Engineer: The target is the thiol-disulfide oxidoreductase ResA from Blastopirellula.

Target sequence: MKTIMSLTTLAFAAIMTSGLAAEELKVGAVAPSFEVETVNEGMIKLDDFRGKKLVLAFNRAHWCPYCMKQIKDIQANYGKIKEAGAEVLVIFREEEDGEKGLEEVKKTTGAEFPLGLDLTAVETKPYSQEGFTTYVIDAEGKISQVLPGTKPDRPLANKILSALK

Starting minibinder sequence: SDERIRRDLQRFLDEVVQDDDAAERFLDRYFGDDPDLPEDREDFAHKIDVFRYLVREGKLTPEGRENLAEQMARHLREVTRRR

Computed backbone of the complex, before any changes:
């Protein structure tokens, strides 16, 4: 009687080092694609802005006072931003009230630009890891400016307009 | 210490939807009575609220869970490092 020993198959898992934290996006990089749902404007993709500059800002939710301050300031200068050849998109990462919460943002700030929703950064993960950075993306889809911010001190329109020149 | 934070988070996220008190116990453990952390506690609690909402609505993807856990872990590491 032959002794038959089943050898356990040792599977070598090739561990790719792709688990490193995503680096902050830098000026000159090709802007990573995204597609986000917006309030009353449907799905918006990064490529929808090709041919224009894009001011891309990240905020939390309607209950965030610093978020509302930035959006009010951008809206007050939206005419000048458009004259500089740019459009604005603001993406909310913590607005669990969804469309209702973003309608509250519009009411509070008067925002006329699109408001997007990406509740776990699945669509926009390469951007704004801490949620406070504003980007300028040029007409060819490259990042032309990275405007860092902090929780209380978000990039305001004076910095954004300077970055658009 | 980073692995302990990740394990604590995974255990916490597994229980927080079904145990209303789990969030307060977790917040107390990491933010407690530190007078310098009340805004950090509130910020972290909002992430818990997003997680609960997405689970209850059936909208949490595996990628979304991992992204949120990573954000929470970064926040806990930052808070722990400051102590």
């Amino acid at each position: 009687m032959k002794t038959i020993m089943s050898l356990t198959t040792l599977a070598f898992a090739a561990i790719m080092t792709s688990g490193l934290a995503a680096e902050e996006l830098k000026v000159g990089a090709v802007a990573p694609s995204f597609e986000v749902e917006t309030v009353n404007e449907g799905m918006i993709k990064l490529d929808d802005f090709r041919g224009k500059k894009l001011v891309l800002a990240f905020n939390r939710a309607h209950w965030c006072p610093y978020c509302m301050k930035q959006i009010k300031d951008i809206q007050a200068n939206y005419g000048k931003i458009k004259e500089a050849g740019a459009e604005v998109l603001v993406i909310f990462r913590e607005e669990e009230d969804g469309e209702k919460g973003l309608e509250e943002v519009k009411k509070t700030t008067g925002a006329e630009f699109p408001l997007g929703l990406d509740l776990t950064a699945v669509e926009t993960k390469p951007y704004s890891q801490e949620g406070f950075t504003t980007y300028v993306i040029d007409a060819e889809g490259k990042i032309s400016q990275v405007l860092p911010g902090t929780k209380p001190d978000r990039p305001l329109a004076n910095k954004i307009l300077s970055a658009l020149k | 210490s980073d692995e302990r934070i990740r394990r604590d988070l995974q255990r916490f996220l597994d229980e927080v939807v079904q145990d209303d008190d789990a969030a307060e116990r977790f917040l107390d453990r990491y933010f407690g009575d530190d007078p310098d952390l009340p805004e950090d506690r509130e910020d972290f609690a909002h992430k818990i609220d997003v997680f609960r909402y997405l689970v209850r609505e059936g909208k949490l993807t595996p990628e979304g869970r991992e992204n949120l856990a990573e954000q929470m872990a970064r926040h806990l590491r930052e808070v722990t490092r400051r102590r």

Analyst: All structures and binding changes discussed here are computed predictions, not laboratory measurements.

Engineer: What does N67S do in the binder's helix 4?

Analyst: Predicted binding is reduced. N67 hydrogen-bonds to the target's T120 backbone and to K125, which it also rests against. The shorter serine may not reach both, but the variant has no reliably modelled pose to check.

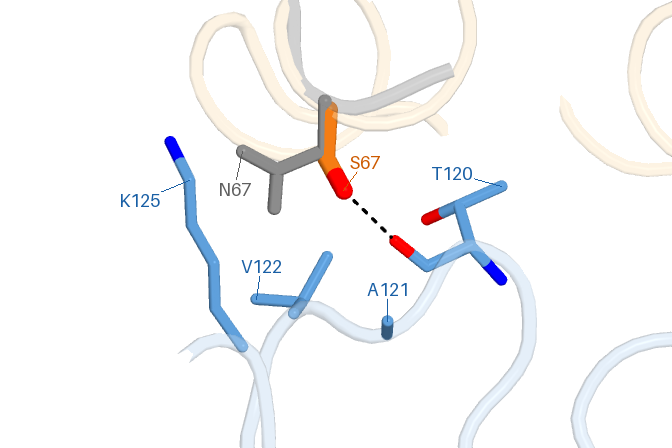
N67S near target T120, A121, V122 and K125, with the old side chain gray, the new one orange and target residues blue. Throughout, dashed lines are the polar contacts of just the one model drawn; only those that persist from model to model count as bonds in the text.

Engineer: How about H46K, L60I and L68F together?

Analyst: They reduce predicted binding. In the baseline, H46 in helix 3 lies against target W63, while L68 in helix 4 and, faintly, loop residue L60 meet target T120. The new placement is uncertain, and no single mutation can be blamed.

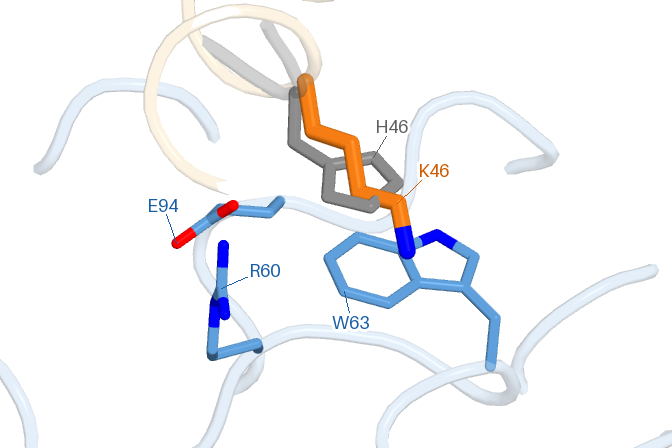
H46K near target R60, W63 and E94.

Engineer: And D43S in helix 3?

Analyst: Predicted binding is reduced, with no dependable pose. D43 forms salt bridges with target R60 and K151, and a neutral serine probably cannot replace an acid between two positive charges.

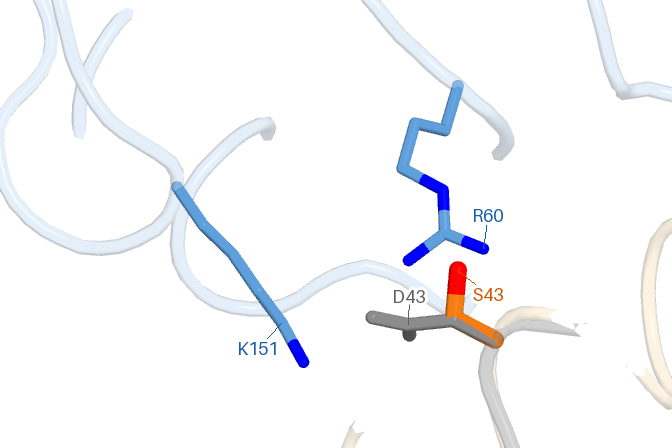
D43S overlaid on the baseline pose, with target R60 and K151.

Engineer: What happens with E39D, D43E and K47L, all in helix 3?

Analyst: This variant has reduced predicted binding, so the starting design remains the baseline. K47L removes a positive charge near target R60, but the other mutations resize the acids that pair with target K151 and, for D43, R60. Their reach may matter, though the combined changes and uncertain pose leave that open.

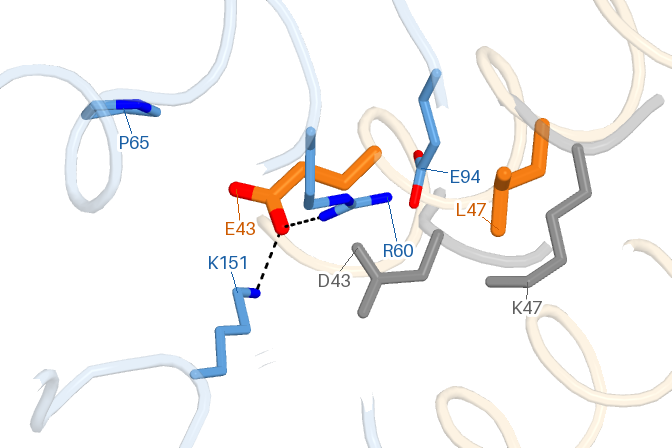
D43E and K47L near target R60, P65, E94 and K151.

Engineer: What about E57Q in the same helix?

Analyst: Predicted binding is greatly improved, and this becomes the baseline. Neither side chain contacts the target steadily, so direct contacts don't explain it. Elsewhere, binder D49 and V50 settle against target E96, and Y53 against target D97. Binder K47 no longer sits close to target R60, and N67 stops resting on target K125. Shedding a negative charge may ease the approach to the target's acidic loop, E94 to D97.

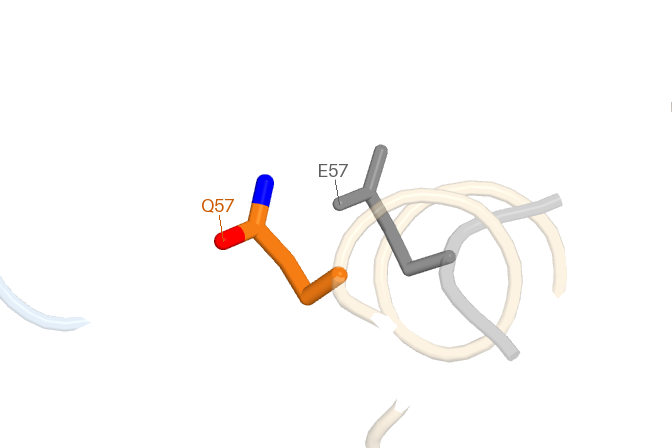
E57Q, with no target residue close enough to draw.

Engineer: How does D49K, also in helix 3, fare?

Analyst: It improves predicted binding and is carried forward. D49 puts a negative charge beside target E96. Lysine keeps that contact without a modelled salt bridge, so relief of repulsion is the likely benefit.

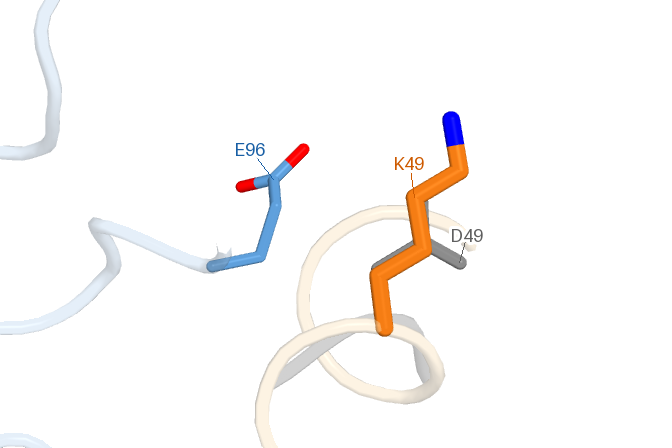
D49K beside target E96.

Engineer: And L54F, further along that helix?

Analyst: Predicted binding is sharply reduced. L54 makes a hydrophobic contact with target L119. Phenylalanine is hydrophobic too, but its bulky ring may not fit, and the variant cannot be placed reliably.

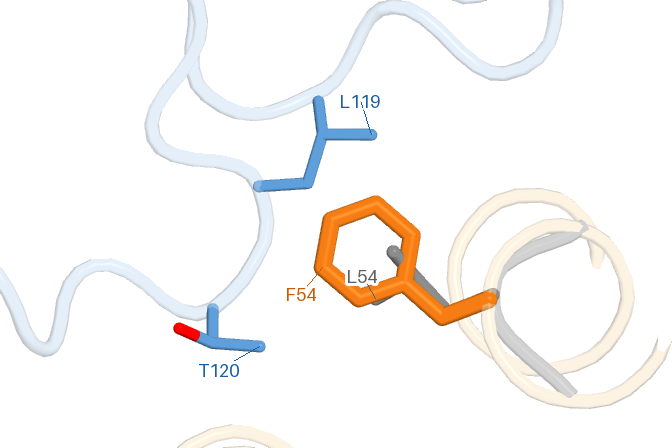
L54F overlaid on the baseline pose, with target L119 and T120.

Engineer: What does R74A do in helix 4?

Analyst: Predicted binding is essentially unchanged, and the baseline keeps arginine. R74 pairs with target E130 in the starting design but has no steady contact in this baseline, and neither does alanine.

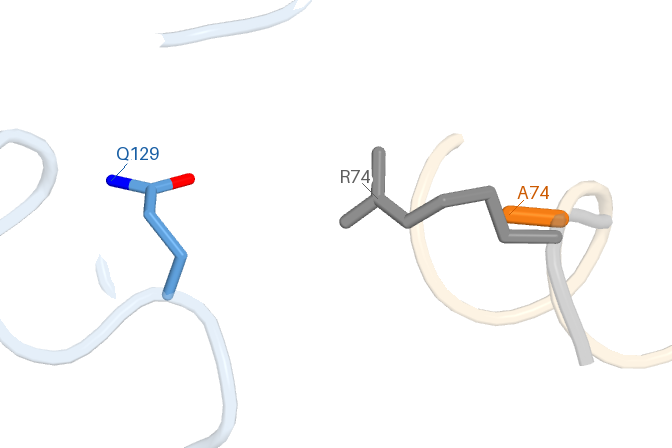
R74A near target Q129.

Engineer: What about I5R in helix 1, with H46R and V50L in helix 3?

Analyst: Predicted binding is greatly reduced. Binder position 5 has no steady contact either way. R46 keeps target W63 but loses histidine's hydrogen bond to E96, and L50 retains only E94 of valine's target partners E94, E96 and L119. The binder shifts, and its Y53 leaves target D97, G98 and L119. New links from K47 to target E94 and from N67 to the target's A121 backbone apparently cannot compensate.

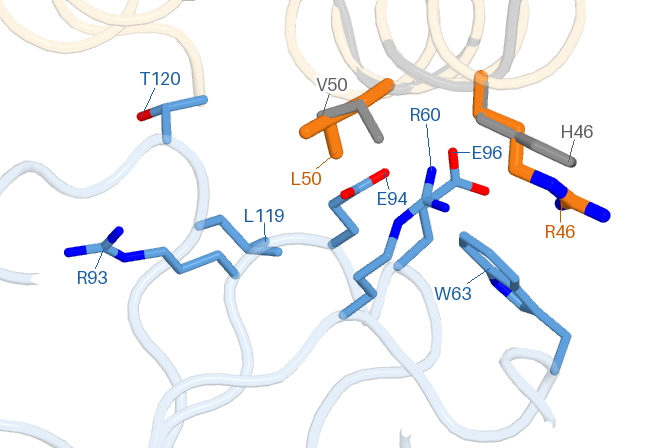
V50L and H46R, with the old binder overlaid on the new pose near target W63, E94, E96 and L119.

Engineer: And K47E, K49N and L68W?

Analyst: Together they strongly reduce predicted binding and leave the pose unresolved. In the baseline, K49 lies against target E96, K47 grazes target E94, and L68 brushes target L119 and T120. A more negative face toward the acidic loop could hurt, as could tryptophan's bulk.

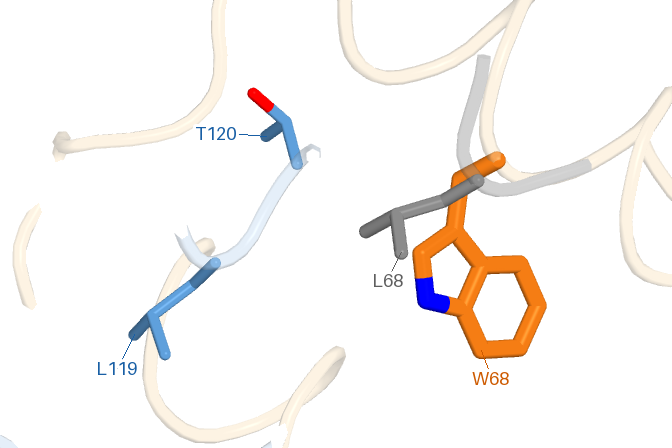
L68W overlaid on the baseline pose, with target L119 and T120.

Engineer: What comes of H46R, V50Q and N67R?

Analyst: Predicted binding is much reduced, despite new contacts. R46 forms a salt bridge with target E96, and Q50 hydrogen-bonds to the target's E94 backbone. R67 spreads across target T120 to V122 but nears the like-charged K125, which binder E63 now pairs with. The shifted pose costs binder E39 and D43 their bridges to target K151, and Y53 its contact with target E96. Those losses may outweigh the gains.

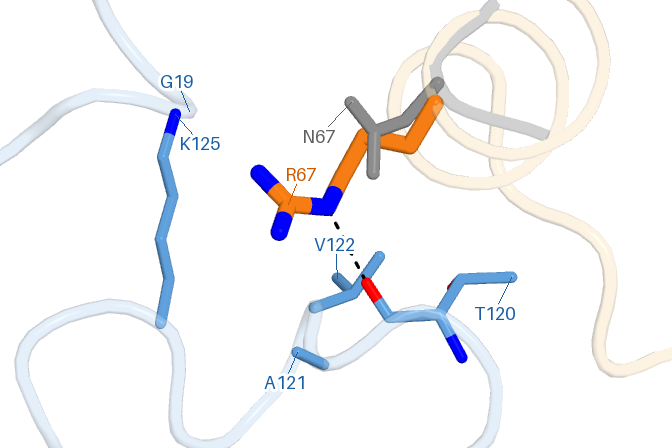
N67R, with the old binder overlaid on the new pose near target T120, A121, V122 and K125.

Engineer: How about R74L?

Analyst: It leaves predicted binding about the same and is not kept. Like arginine and alanine, leucine finds no lasting partner, suggesting this position now contributes little.

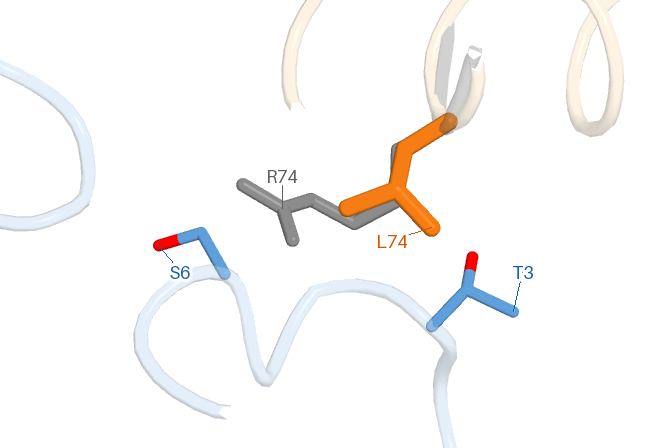
R74L, with the old binder overlaid on the new pose near target T3 and S6.

Engineer: What about P38E in helix 3, with H46Q and N67S?

Analyst: Predicted binding is improved, and all three enter the baseline. Q46 preserves histidine's contact with target W63 and hydrogen bond to E96, while also touching target E94 and hydrogen-bonding to its backbone. S67 keeps the bond to the target's T120 backbone but loses V122, and position 38 has no steady contact before or after. Glutamine's flexible amide is a plausible contributor, but no variant isolates it. N67S alone reduces predicted binding in the starting design, so its effect may be offset here or depend on context.

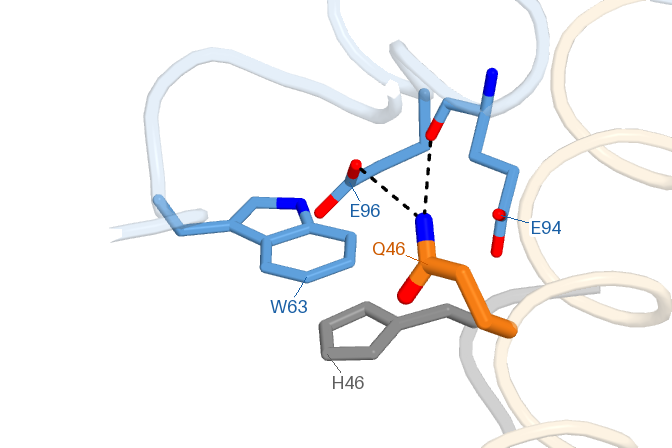
H46Q near target W63, E94 and E96.

Engineer: And Y53H in helix 3?

Analyst: Predicted binding is heavily reduced. Tyrosine spans target E96, D97, G98 and L119, whereas histidine holds only E96, adding a hydrogen bond to its backbone. Binder K49 gains a salt bridge to that same glutamate, while Q46 loses its hydrogen bond to it. The larger ring's broad coverage seems worth more than the new polar links.

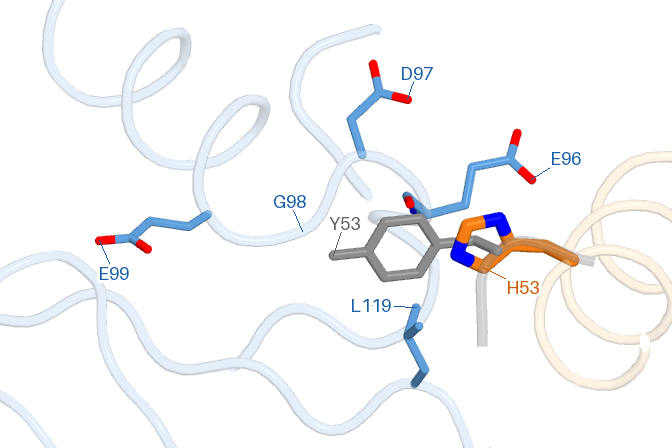
Y53H near target E96, D97, G98, E99 and L119.

Engineer: What does L68E do?

Analyst: It greatly reduces predicted binding, and no trustworthy pose emerges. L68 sits against target T120, where partly burying a charge in place of a hydrophobic side chain is probably costly.

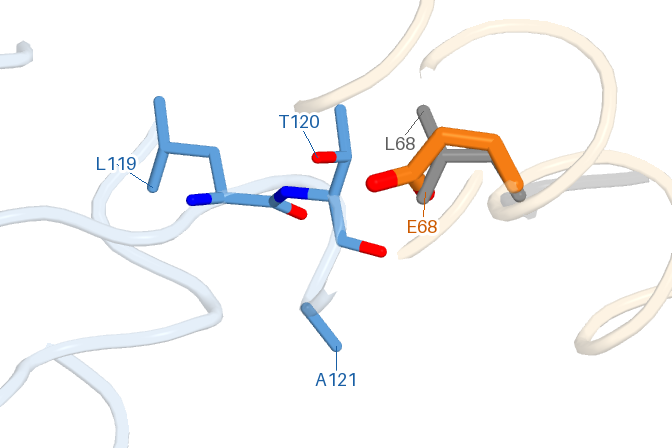
L68E overlaid on the baseline pose, with target L119, T120 and A121.

Engineer: How does K59I, in the binder's loop, fare?

Analyst: Predicted binding is sharply reduced, with the placement uncertain. K59 only skims target E37, which hardly explains so large an effect. Its charge or its influence on the loop's shape might matter.

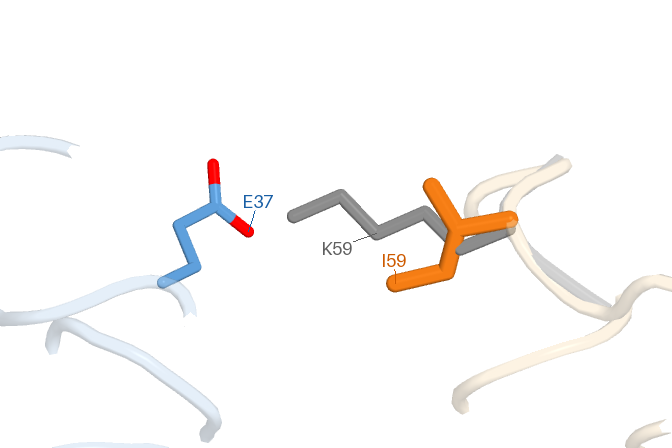
K59I overlaid on the baseline pose, with target E37.

Engineer: And Q71E in helix 4?

Analyst: Predicted binding is greatly reduced. Q71 hydrogen-bonds to the target's T120 backbone. Glutamate is similar in size but cannot donate a hydrogen bond, a possible cause that the unreliable pose cannot confirm.

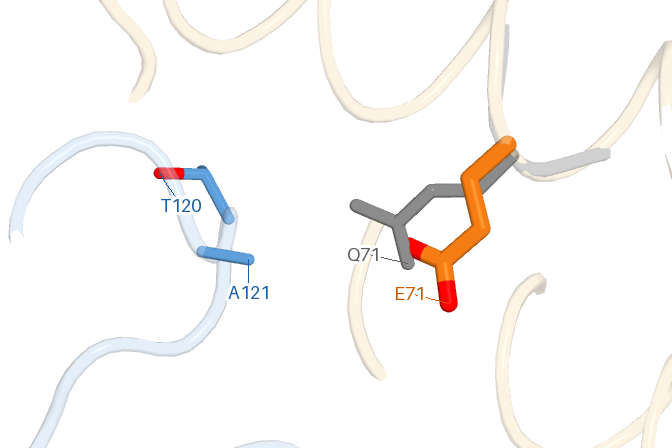
Q71E overlaid on the baseline pose, with target T120 and A121.

Engineer: Which design is best overall?

Analyst: The one carrying P38E, H46Q, D49K, E57Q and N67S. Its predicted binding is greatly improved over the start, and its interface is confidently modelled.

Final sequence: SDERIRRDLQRFLDEVVQDDDAAERFLDRYFGDDPDLEEDREDFAQKIKVFRYLVRQGKLTPEGRESLAEQMARHLREVTRRR

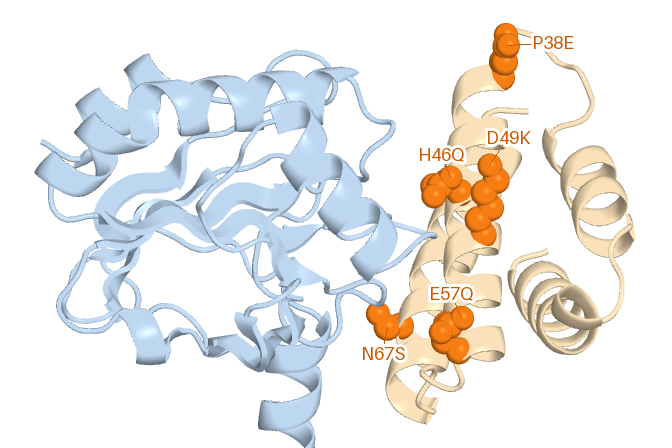
The final complex, with the target pale blue, the binder pale orange and side chains that differ from the start as orange spheres.

Engineer: What does this target want from a binder?

Analyst: The predictions favor an interface carried by helices 3 and 4, with charge matched locally. Binder acids E39 and D43 meet the target's basic patch of R60 and K151. Toward the target's acidic loop, the favored design offers a hydrogen-bonding glutamine at 46 and lysine rather than aspartate at 49, with a neutral residue at 57.

Around target L119 and T120, they favor a compact V50, a broad aromatic Y53 and leucines at 54 and 68, while binder S67 and Q71 hydrogen-bond to the T120 backbone. K59 is best retained, whereas position 74 tolerates change. The predictions argue against a bulky ring at 54, a smaller ring at 53, acids at 68 or 71, and extra contacts gained at the expense of Y53's coverage or the salt bridges to target K151.